Designing a minibinder against a bacterial DUF4258 protein

The target is a bacterial DUF4258 domain-containing protein.

Target sequence: MLEVHDFTRHARERATARAFPPLVAELILDYGESRDAGDGARTYALTRASMRTLRHRAGPTLVKALEPYRSRNAYVIAAAGRVITCAYAPKPLFR

Starting binder sequence: MSEKVKKLKKKYNKMAKIMAKYLDDYLKNGGDLEEYEEPFEEFILLIRIYQKERDEDKAEEAKQ

Predicted starting complex, target first:
């Protein structure tokens, strides 16, 4: 089933304030590596493996556009099909 | 590749170039997310539909 993740009003407001495009958040959710964030939530971020998968499945155009976001450690926290937060981390979240 | 998947691929490639420009503009200049919100959602759905149909097309061929 193909769905766009629901953003809470809070998450949408934070995306605007941080200049975090919803497209980037969805690609992180689709291709990102994830880890437990507690309380049924998971943290997602793009890794080099994520970018290889994206290149293979979707071609180089999006990979090139997305790389600056990966290098800035863009991440998403989501639970139950909802984006809770999207932000940029000071350090990589995954190896 | 089915004709459906070929049409989706063409539409995807066209939209991907437009979206890549928007992502670059967002990174450099900041953007009004409200103005881009609907085009981003349409493209996200396009990516997922194209990939789903392509994967199903490949899986069906592999069963032969």
């Amino acid at each position: 089933m193909l769905e766009v993740h629901d953003f809470t009003r809070h998450a949408r407001e934070r995306a605007t304030a941080r200049a975090f495009p919803p497209l980037v958040a969805e690609l992180i959710l689709d291709y990102g590596e994830s880890r437990d964030a507690g309380d049924g939530a998971r943290t997602y971020a793009l890794t080099r493996a994520s970018m290889r998968t994206l290149r293979h499945r979707a071609g180089p155009t999006l990979v090139k556009a997305l790389e600056p976001y990966r290098s800035r450690n863009a991440y998403v926290i989501a639970a139950a099909g909802r984006v809770i937060t999207c932000a940029y981390a000071p350090k990589p979240l995954f190896r | 590749m089915s004709e459906k998947v070929k049409k989706l691929k063409k539409k995807y490639n066209k939209m991907a170039k437009i979206m890549a420009k928007y992502l670059d503009d967002y990174l450099k200049n900041g953007g009004d997310l409200e103005e881009y919100e609907e085009p981003f959602e349409e493209f996200i759905l396009l990516i997922r539909i194209y990939q789903k149909e392509r994967d199903e097309d490949k899986a069906e061929e592999a069963k032969q």

Every structure and outcome here reflects a computer prediction of the interface, not a laboratory measurement.

1. Does the variant replacing binder Tyr12 with Leu outperform the incumbent, initially the starting design? Result: No, it is predicted to underperform badly. Tyr12, in helix 1, rests against target Ala58 and hydrogen-bonds to its backbone. With Leu, the binder cannot be placed reliably, suggesting that the ring and its hydroxyl help anchor it.

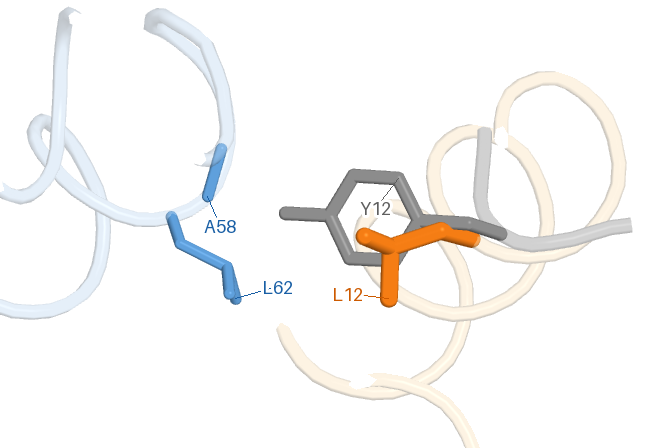
Tyr12 to Leu, overlaid on the earlier pose near target Ala58 and Leu62, with the old side chain gray, the new orange and target residues blue. The close-ups each come from a single predicted structure, whose polar contacts are dashed; a bond that most other predictions lack is treated as absent in the text.

2. Is the Leu45 to Arg version a better binder than the incumbent? Result: No, they are predicted to be on par. Leu45, in binder helix 2, only grazes target Glu3, and Arg finds no lasting partner despite that nearby negative charge.

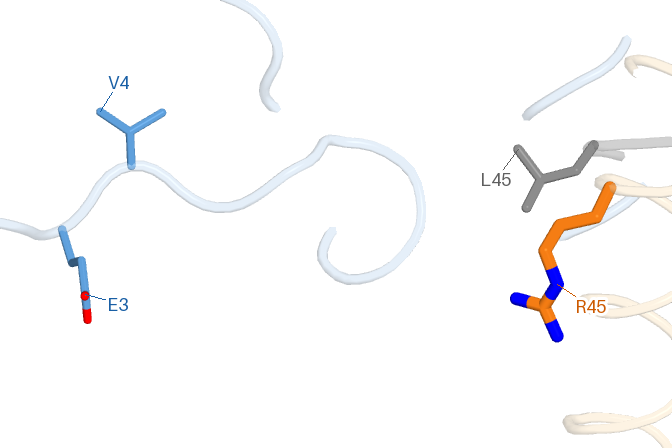
Leu45 to Arg, near target Glu3 and Val4.

3. Is Leu45 to Lys likely to strengthen binding? Result: No, it is expected to be neutral. Lys also gives up the faint touch on target Glu3 without forming a stable contact, so this position probably contributes little. Leu stays.

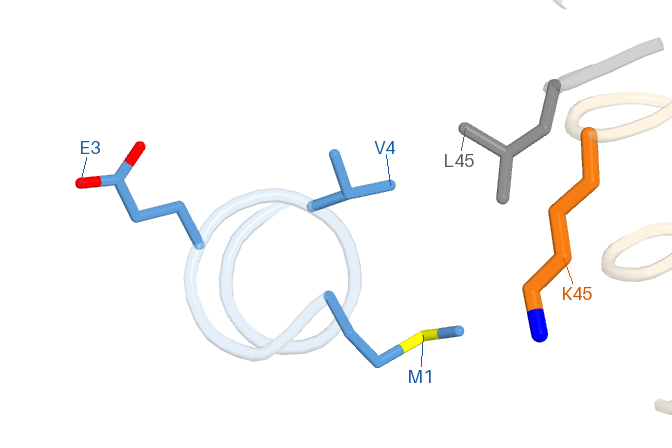
Leu45 to Lys, near target Met1, Glu3 and Val4.

4. Does Tyr12 to Lys cost anything in binding? Result: Yes, the predicted loss is large. Again no trustworthy arrangement of the complex emerges. Lys can donate hydrogen bonds, but its flexible, charged chain apparently cannot stand in for a rigid ring against target Ala58.

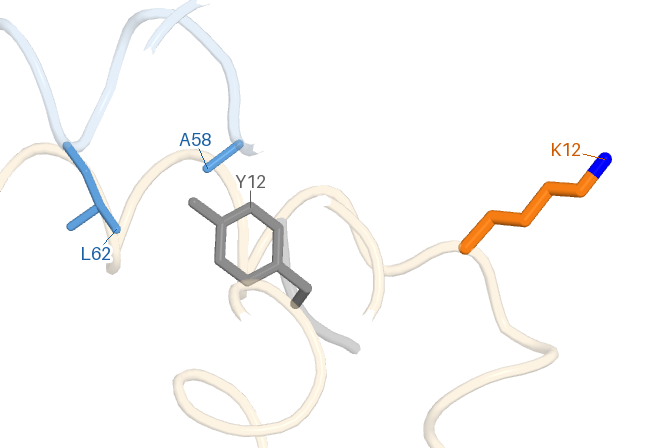
Tyr12 to Lys, overlaid on the earlier pose near target Ala58 and Leu62.

5. Does Leu33 to Pro make the binder stickier? Result: Yes, it is modelled as stickier and becomes the incumbent. In helix 2, Leu lies against target Ala15 and Thr16, whereas Pro meets Ala17. Binder Tyr26 also gains a hydrogen bond to the target's Ala17 backbone and contact with Arg18. The compact, rigid proline may let these surfaces settle together.

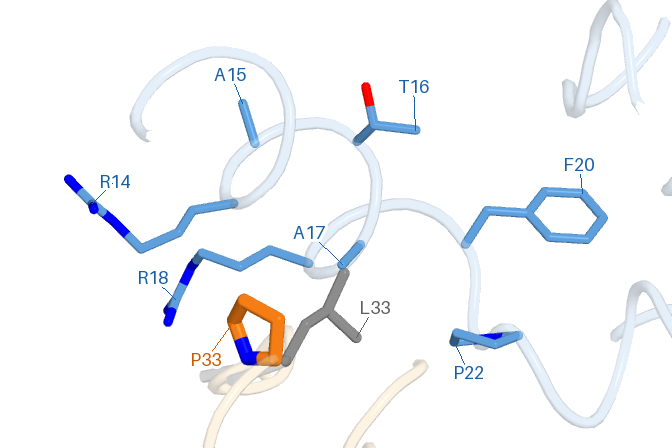
Leu33 to Pro, with target residues including Ala15, Thr16, Ala17 and Arg18.

6. Does Leu27 to Gln make the binder hold the target better? Result: No, computed binding is worse. Binder Leu27, in helix 1, touches target Pro68, Tyr69 and Arg72. Gln keeps Pro68, Tyr69 and the backbone hydrogen bond to Tyr69, but loses Arg72, and binder Pro33 leaves target Ala17. The patch seems to prefer a nonpolar side chain.

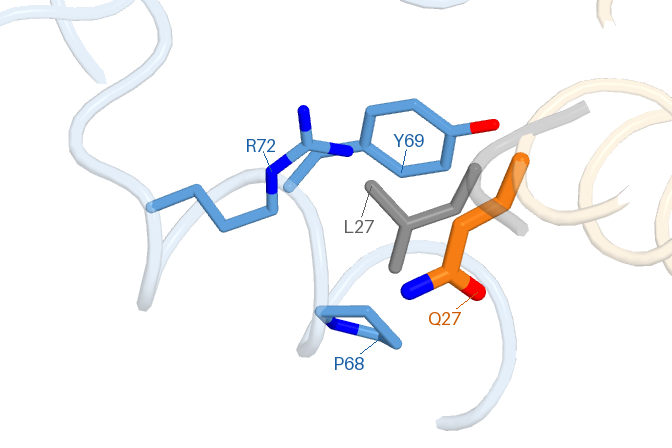
Leu27 to Gln, beside target Pro68, Tyr69 and Arg72.

7. Does the Tyr26 to Arg variant outperform the incumbent? Result: No, it is predicted to underperform. Tyr26, in binder helix 1, hydrogen-bonds to the backbone of target Ala17 and Arg18 and leans on Arg18, Phe20 and Pro21. Arg retains only Pro21, and the binder shifts position. A charged group may be ill suited to this largely nonpolar spot.

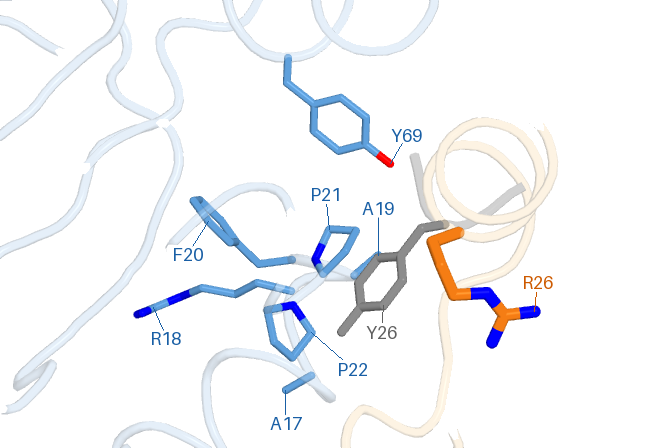
Tyr26 to Arg, with target Ala17 through Pro22 and Tyr69.

8. Is the Phe43 to Trp version a better binder than the incumbent? Result: No, it is predicted to be poorer. From binder helix 2, Phe43 bridges target Leu23 and Leu62, while Trp reaches only Leu23. Several helix 1 contacts rearrange too, suggesting that the larger ring fits this hydrophobic patch less well.

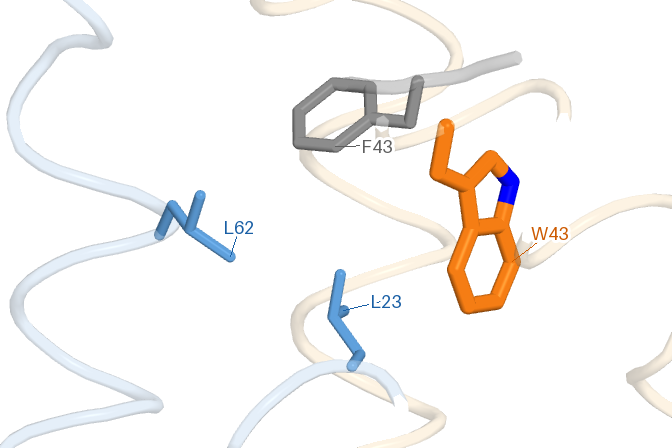
Phe43 to Trp, beside target Leu23 and Leu62.

9. Is Ala20 to Leu likely to strengthen binding? Result: No, it is expected to weaken it. Ala20, in binder helix 1, just brushes target Thr61 and Ala65. Leu presses on both and on Lys64, but binder Asp55 loses its salt bridge to target Arg57. The added bulk may prop the surfaces apart elsewhere.

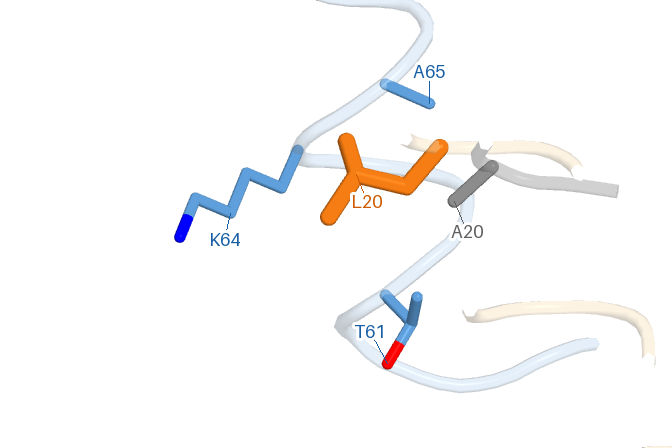
Ala20 to Leu, beside target Thr61, Lys64 and Ala65.

10. Does Ala20 to Ile cost any binding? Result: Yes, much of the predicted binding is lost. Ala sits lightly against target Thr61 and Ala65, but with Ile the binder has no dependable placement. Space looks limited here, and a side chain that branches next to the backbone may be especially hard to accommodate.

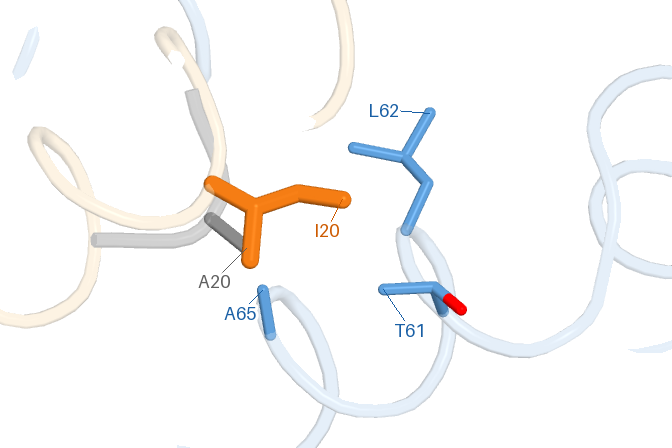
Ala20 to Ile, near target Thr61, Leu62 and Ala65.

11. Does Arg54 to Pro make the binder stickier? Result: No, it is modelled as less sticky. Despite their like charges, Arg54 in binder helix 2 lies against target Arg57 and hydrogen-bonds to its backbone. Pro holds no contact, and the neighbouring salt bridge from binder Asp55 disappears. Proline cannot donate that hydrogen bond and may also distort the helix.

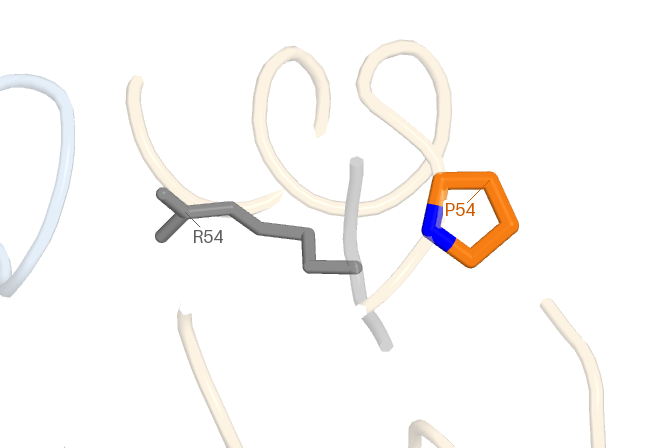
Arg54 to Pro, with the old binder overlaid on the new pose and no target residue near enough to draw.

12. Does Arg48 to Glu improve binding? Result: No, computed binding drops. Arg48, in binder helix 2, forms salt bridges with target Glu26 and Asp30. Glu loses both and touches target Met1 instead as the binder moves. Repulsion from the acidic pair is the likely cause.

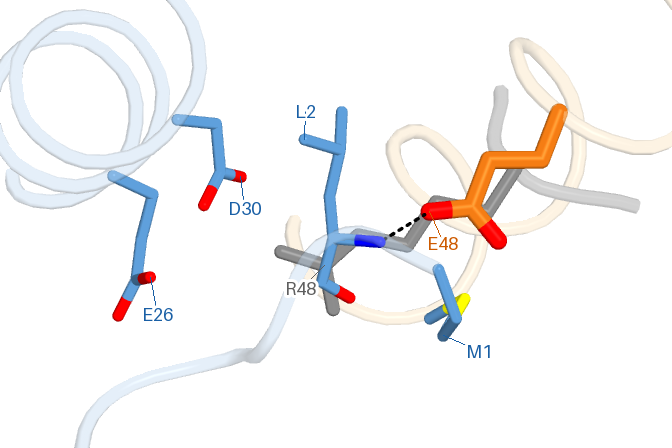
Arg48 to Glu, with target Met1, Leu2, Glu26 and Asp30.

13. Does the binder's Leu23 to Phe variant outperform the incumbent? Result: No, it is predicted to fall far short. In helix 1, this Leu nestles among target Pro21, Leu23, Val24 and Ala65. Phe loses Pro21 but extends to target Leu27, Leu62, Leu66 and Tyr69, while binder Tyr26 and Pro33 lose their hold on target Ala17. Broader local contact apparently comes at the expense of the surrounding fit.

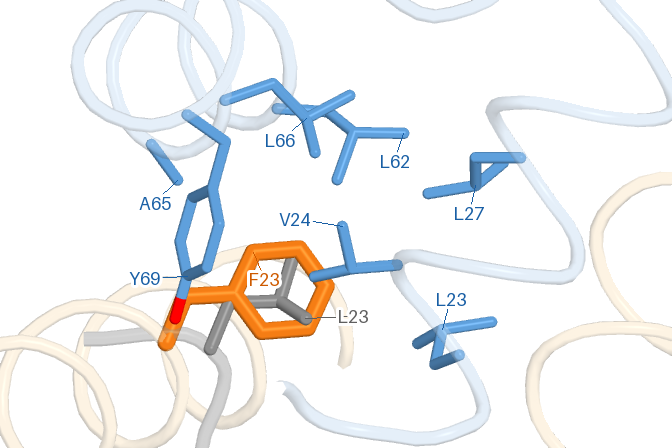
Binder Leu23 to Phe, among target Leu23, Val24, Leu27, Leu62, Ala65, Leu66 and Tyr69.

14. Is the Tyr26 to Glu version a better binder than the incumbent? Result: No, it is predicted to be much poorer. Glu keeps only target Pro21 among the tyrosine's partners, and binder Phe40 loses contact with that proline. With both Arg and Glu faring worse, charge of either sign seems unwelcome here.

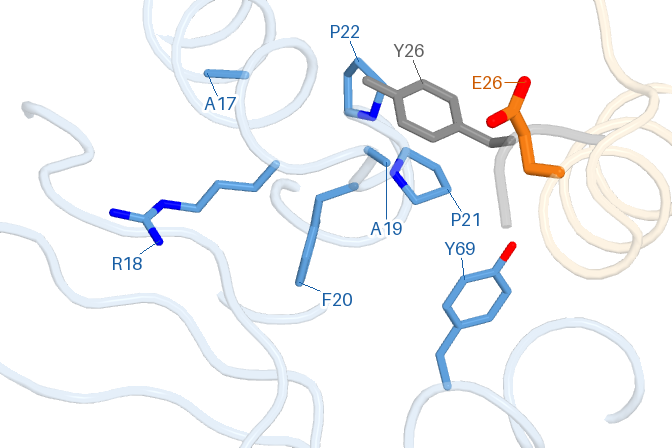
Tyr26 to Glu, with target Ala17 through Pro22 and Tyr69.

15. Is Tyr26 to Val likely to strengthen binding? Result: Yes, a large gain is predicted, and this variant becomes the incumbent. Val also touches only target Pro21, so the tyrosine's hydrogen bonds are dispensable. Binder Pro33 moves from target Ala17 onto Ala19 and Pro21, and binder Leu23 gains packing against target Tyr69. A small nonpolar residue probably lets its neighbours close around Pro21.

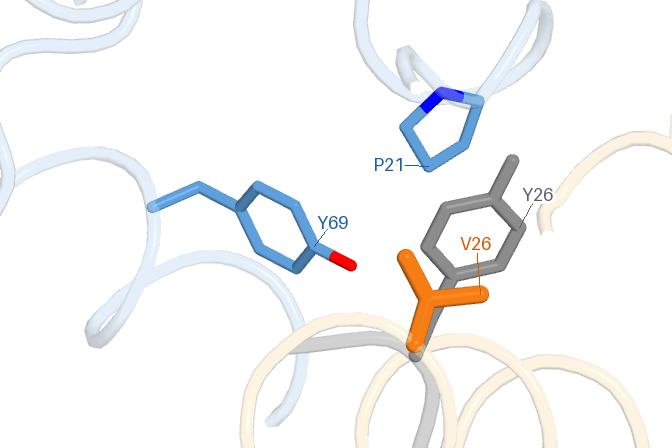
Tyr26 to Val, with the old binder overlaid on the new pose near target Pro21 and Tyr69.

16. Does Glu41 to Asp cost anything in binding? Result: No, predicted binding holds, and the incumbent stays. Glu41, in binder helix 2, has no persistent partner. Asp skims target Pro22 while binder Ile44 loses contact with it, an exchange that seems to matter little.

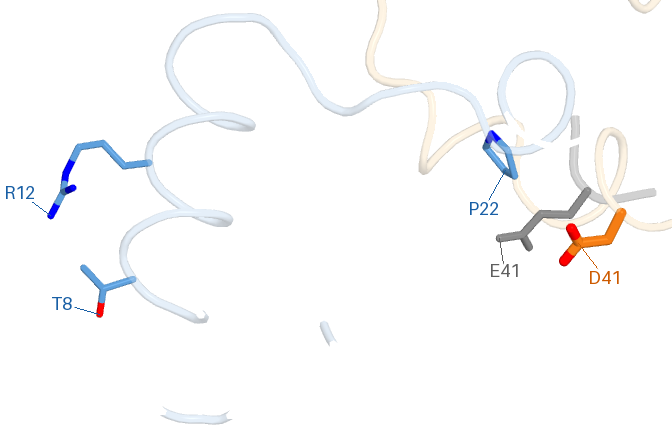
Glu41 to Asp, near target Thr8, Arg12 and Pro22.

17. Does Ile44 to Lys make the binder stickier? Result: No, it is modelled as less sticky. Ile44, in binder helix 2, covers target Pro22, Leu23 and Glu26. Lys loses Pro22 and forms no salt bridge with Glu26. Although binder Gln51 gains a hydrogen bond to the target's Arg57 backbone, nonpolar packing here appears to be worth more.

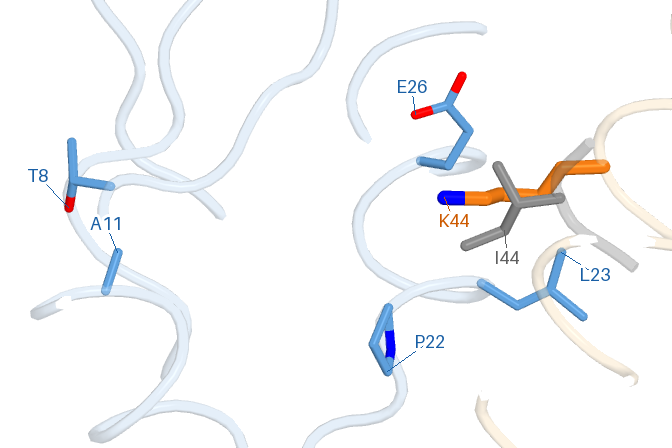
Ile44 to Lys, with target residues including Pro22, Leu23 and Glu26.

18. Does Lys52 to Trp help the binder hold the target? Result: No, computed binding is worse. Neither residue at this helix 2 position keeps a consistent touch on the target, so the contacts do not explain the decline.

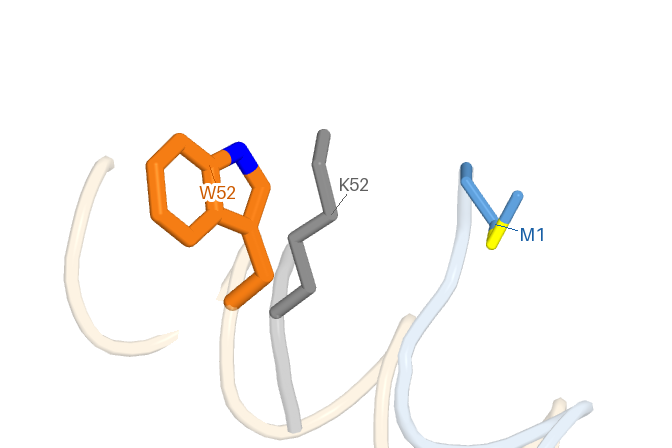
Lys52 to Trp, near target Met1.

19. Does the binder's Leu27 to Val variant outperform the incumbent? Result: Yes, it is predicted to bind better and takes over as incumbent. Val keeps target Pro68, Tyr69 and Arg72 while giving up Tyr88, and binder Leu23 gains contact with target Ala65. The shorter, still nonpolar replacement may seat helix 1 more snugly.

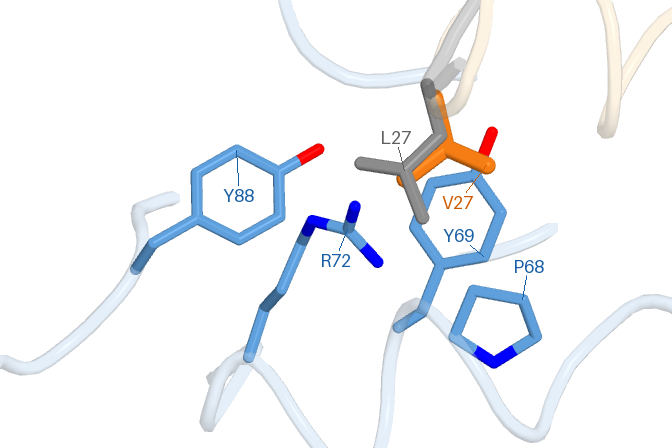
Leu27 to Val, beside target Pro68, Tyr69, Arg72 and Tyr88.

The best design overall carries Leu33 to Pro, Tyr26 to Val and Leu27 to Val. Its interface is modelled with confidence, and it is predicted to bind far better than the start.

Final binder sequence: MSEKVKKLKKKYNKMAKIMAKYLDDVVKNGGDPEEYEEPFEEFILLIRIYQKERDEDKAEEAKQ

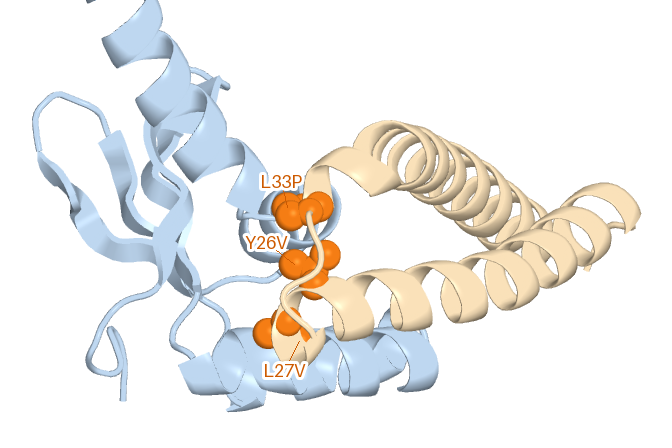
The whole final complex, with the target pale blue, the binder pale orange and the side chains that differ from the start as orange spheres.

What does this target want from a binder? The predictions favor a closely fitted hydrophobic core, with binder Met19, Leu23, Phe40, Phe43 and Ile44 gathered around target Leu23. Beside it they favor compact nonpolar residues: binder Val26 on target Pro21, binder Val27 on target Pro68, Tyr69 and Arg72, and binder Pro33 on target Ala19 through Pro21.

They also favor keeping the polar anchors. Binder Tyr12 and Arg54 hydrogen-bond to the target backbone at Ala58 and Arg57, respectively, and binder Arg48 supplies positive charge to target Glu26 and Asp30. Binder Gln51 and Asp55 add links to target Tyr31 and Arg57, though no variant tests them directly.

On the binder, the predictions argue against extra bulk at positions 20, 23 and 43, charge at 26, Gln at 27, Lys at 44, an acid at 48, Trp at 52 and Pro at 54. The replacements tried at 41 and 45 make little difference. Overall, a side chain that lets its neighbours fit seems more useful than one that simply touches more of the target.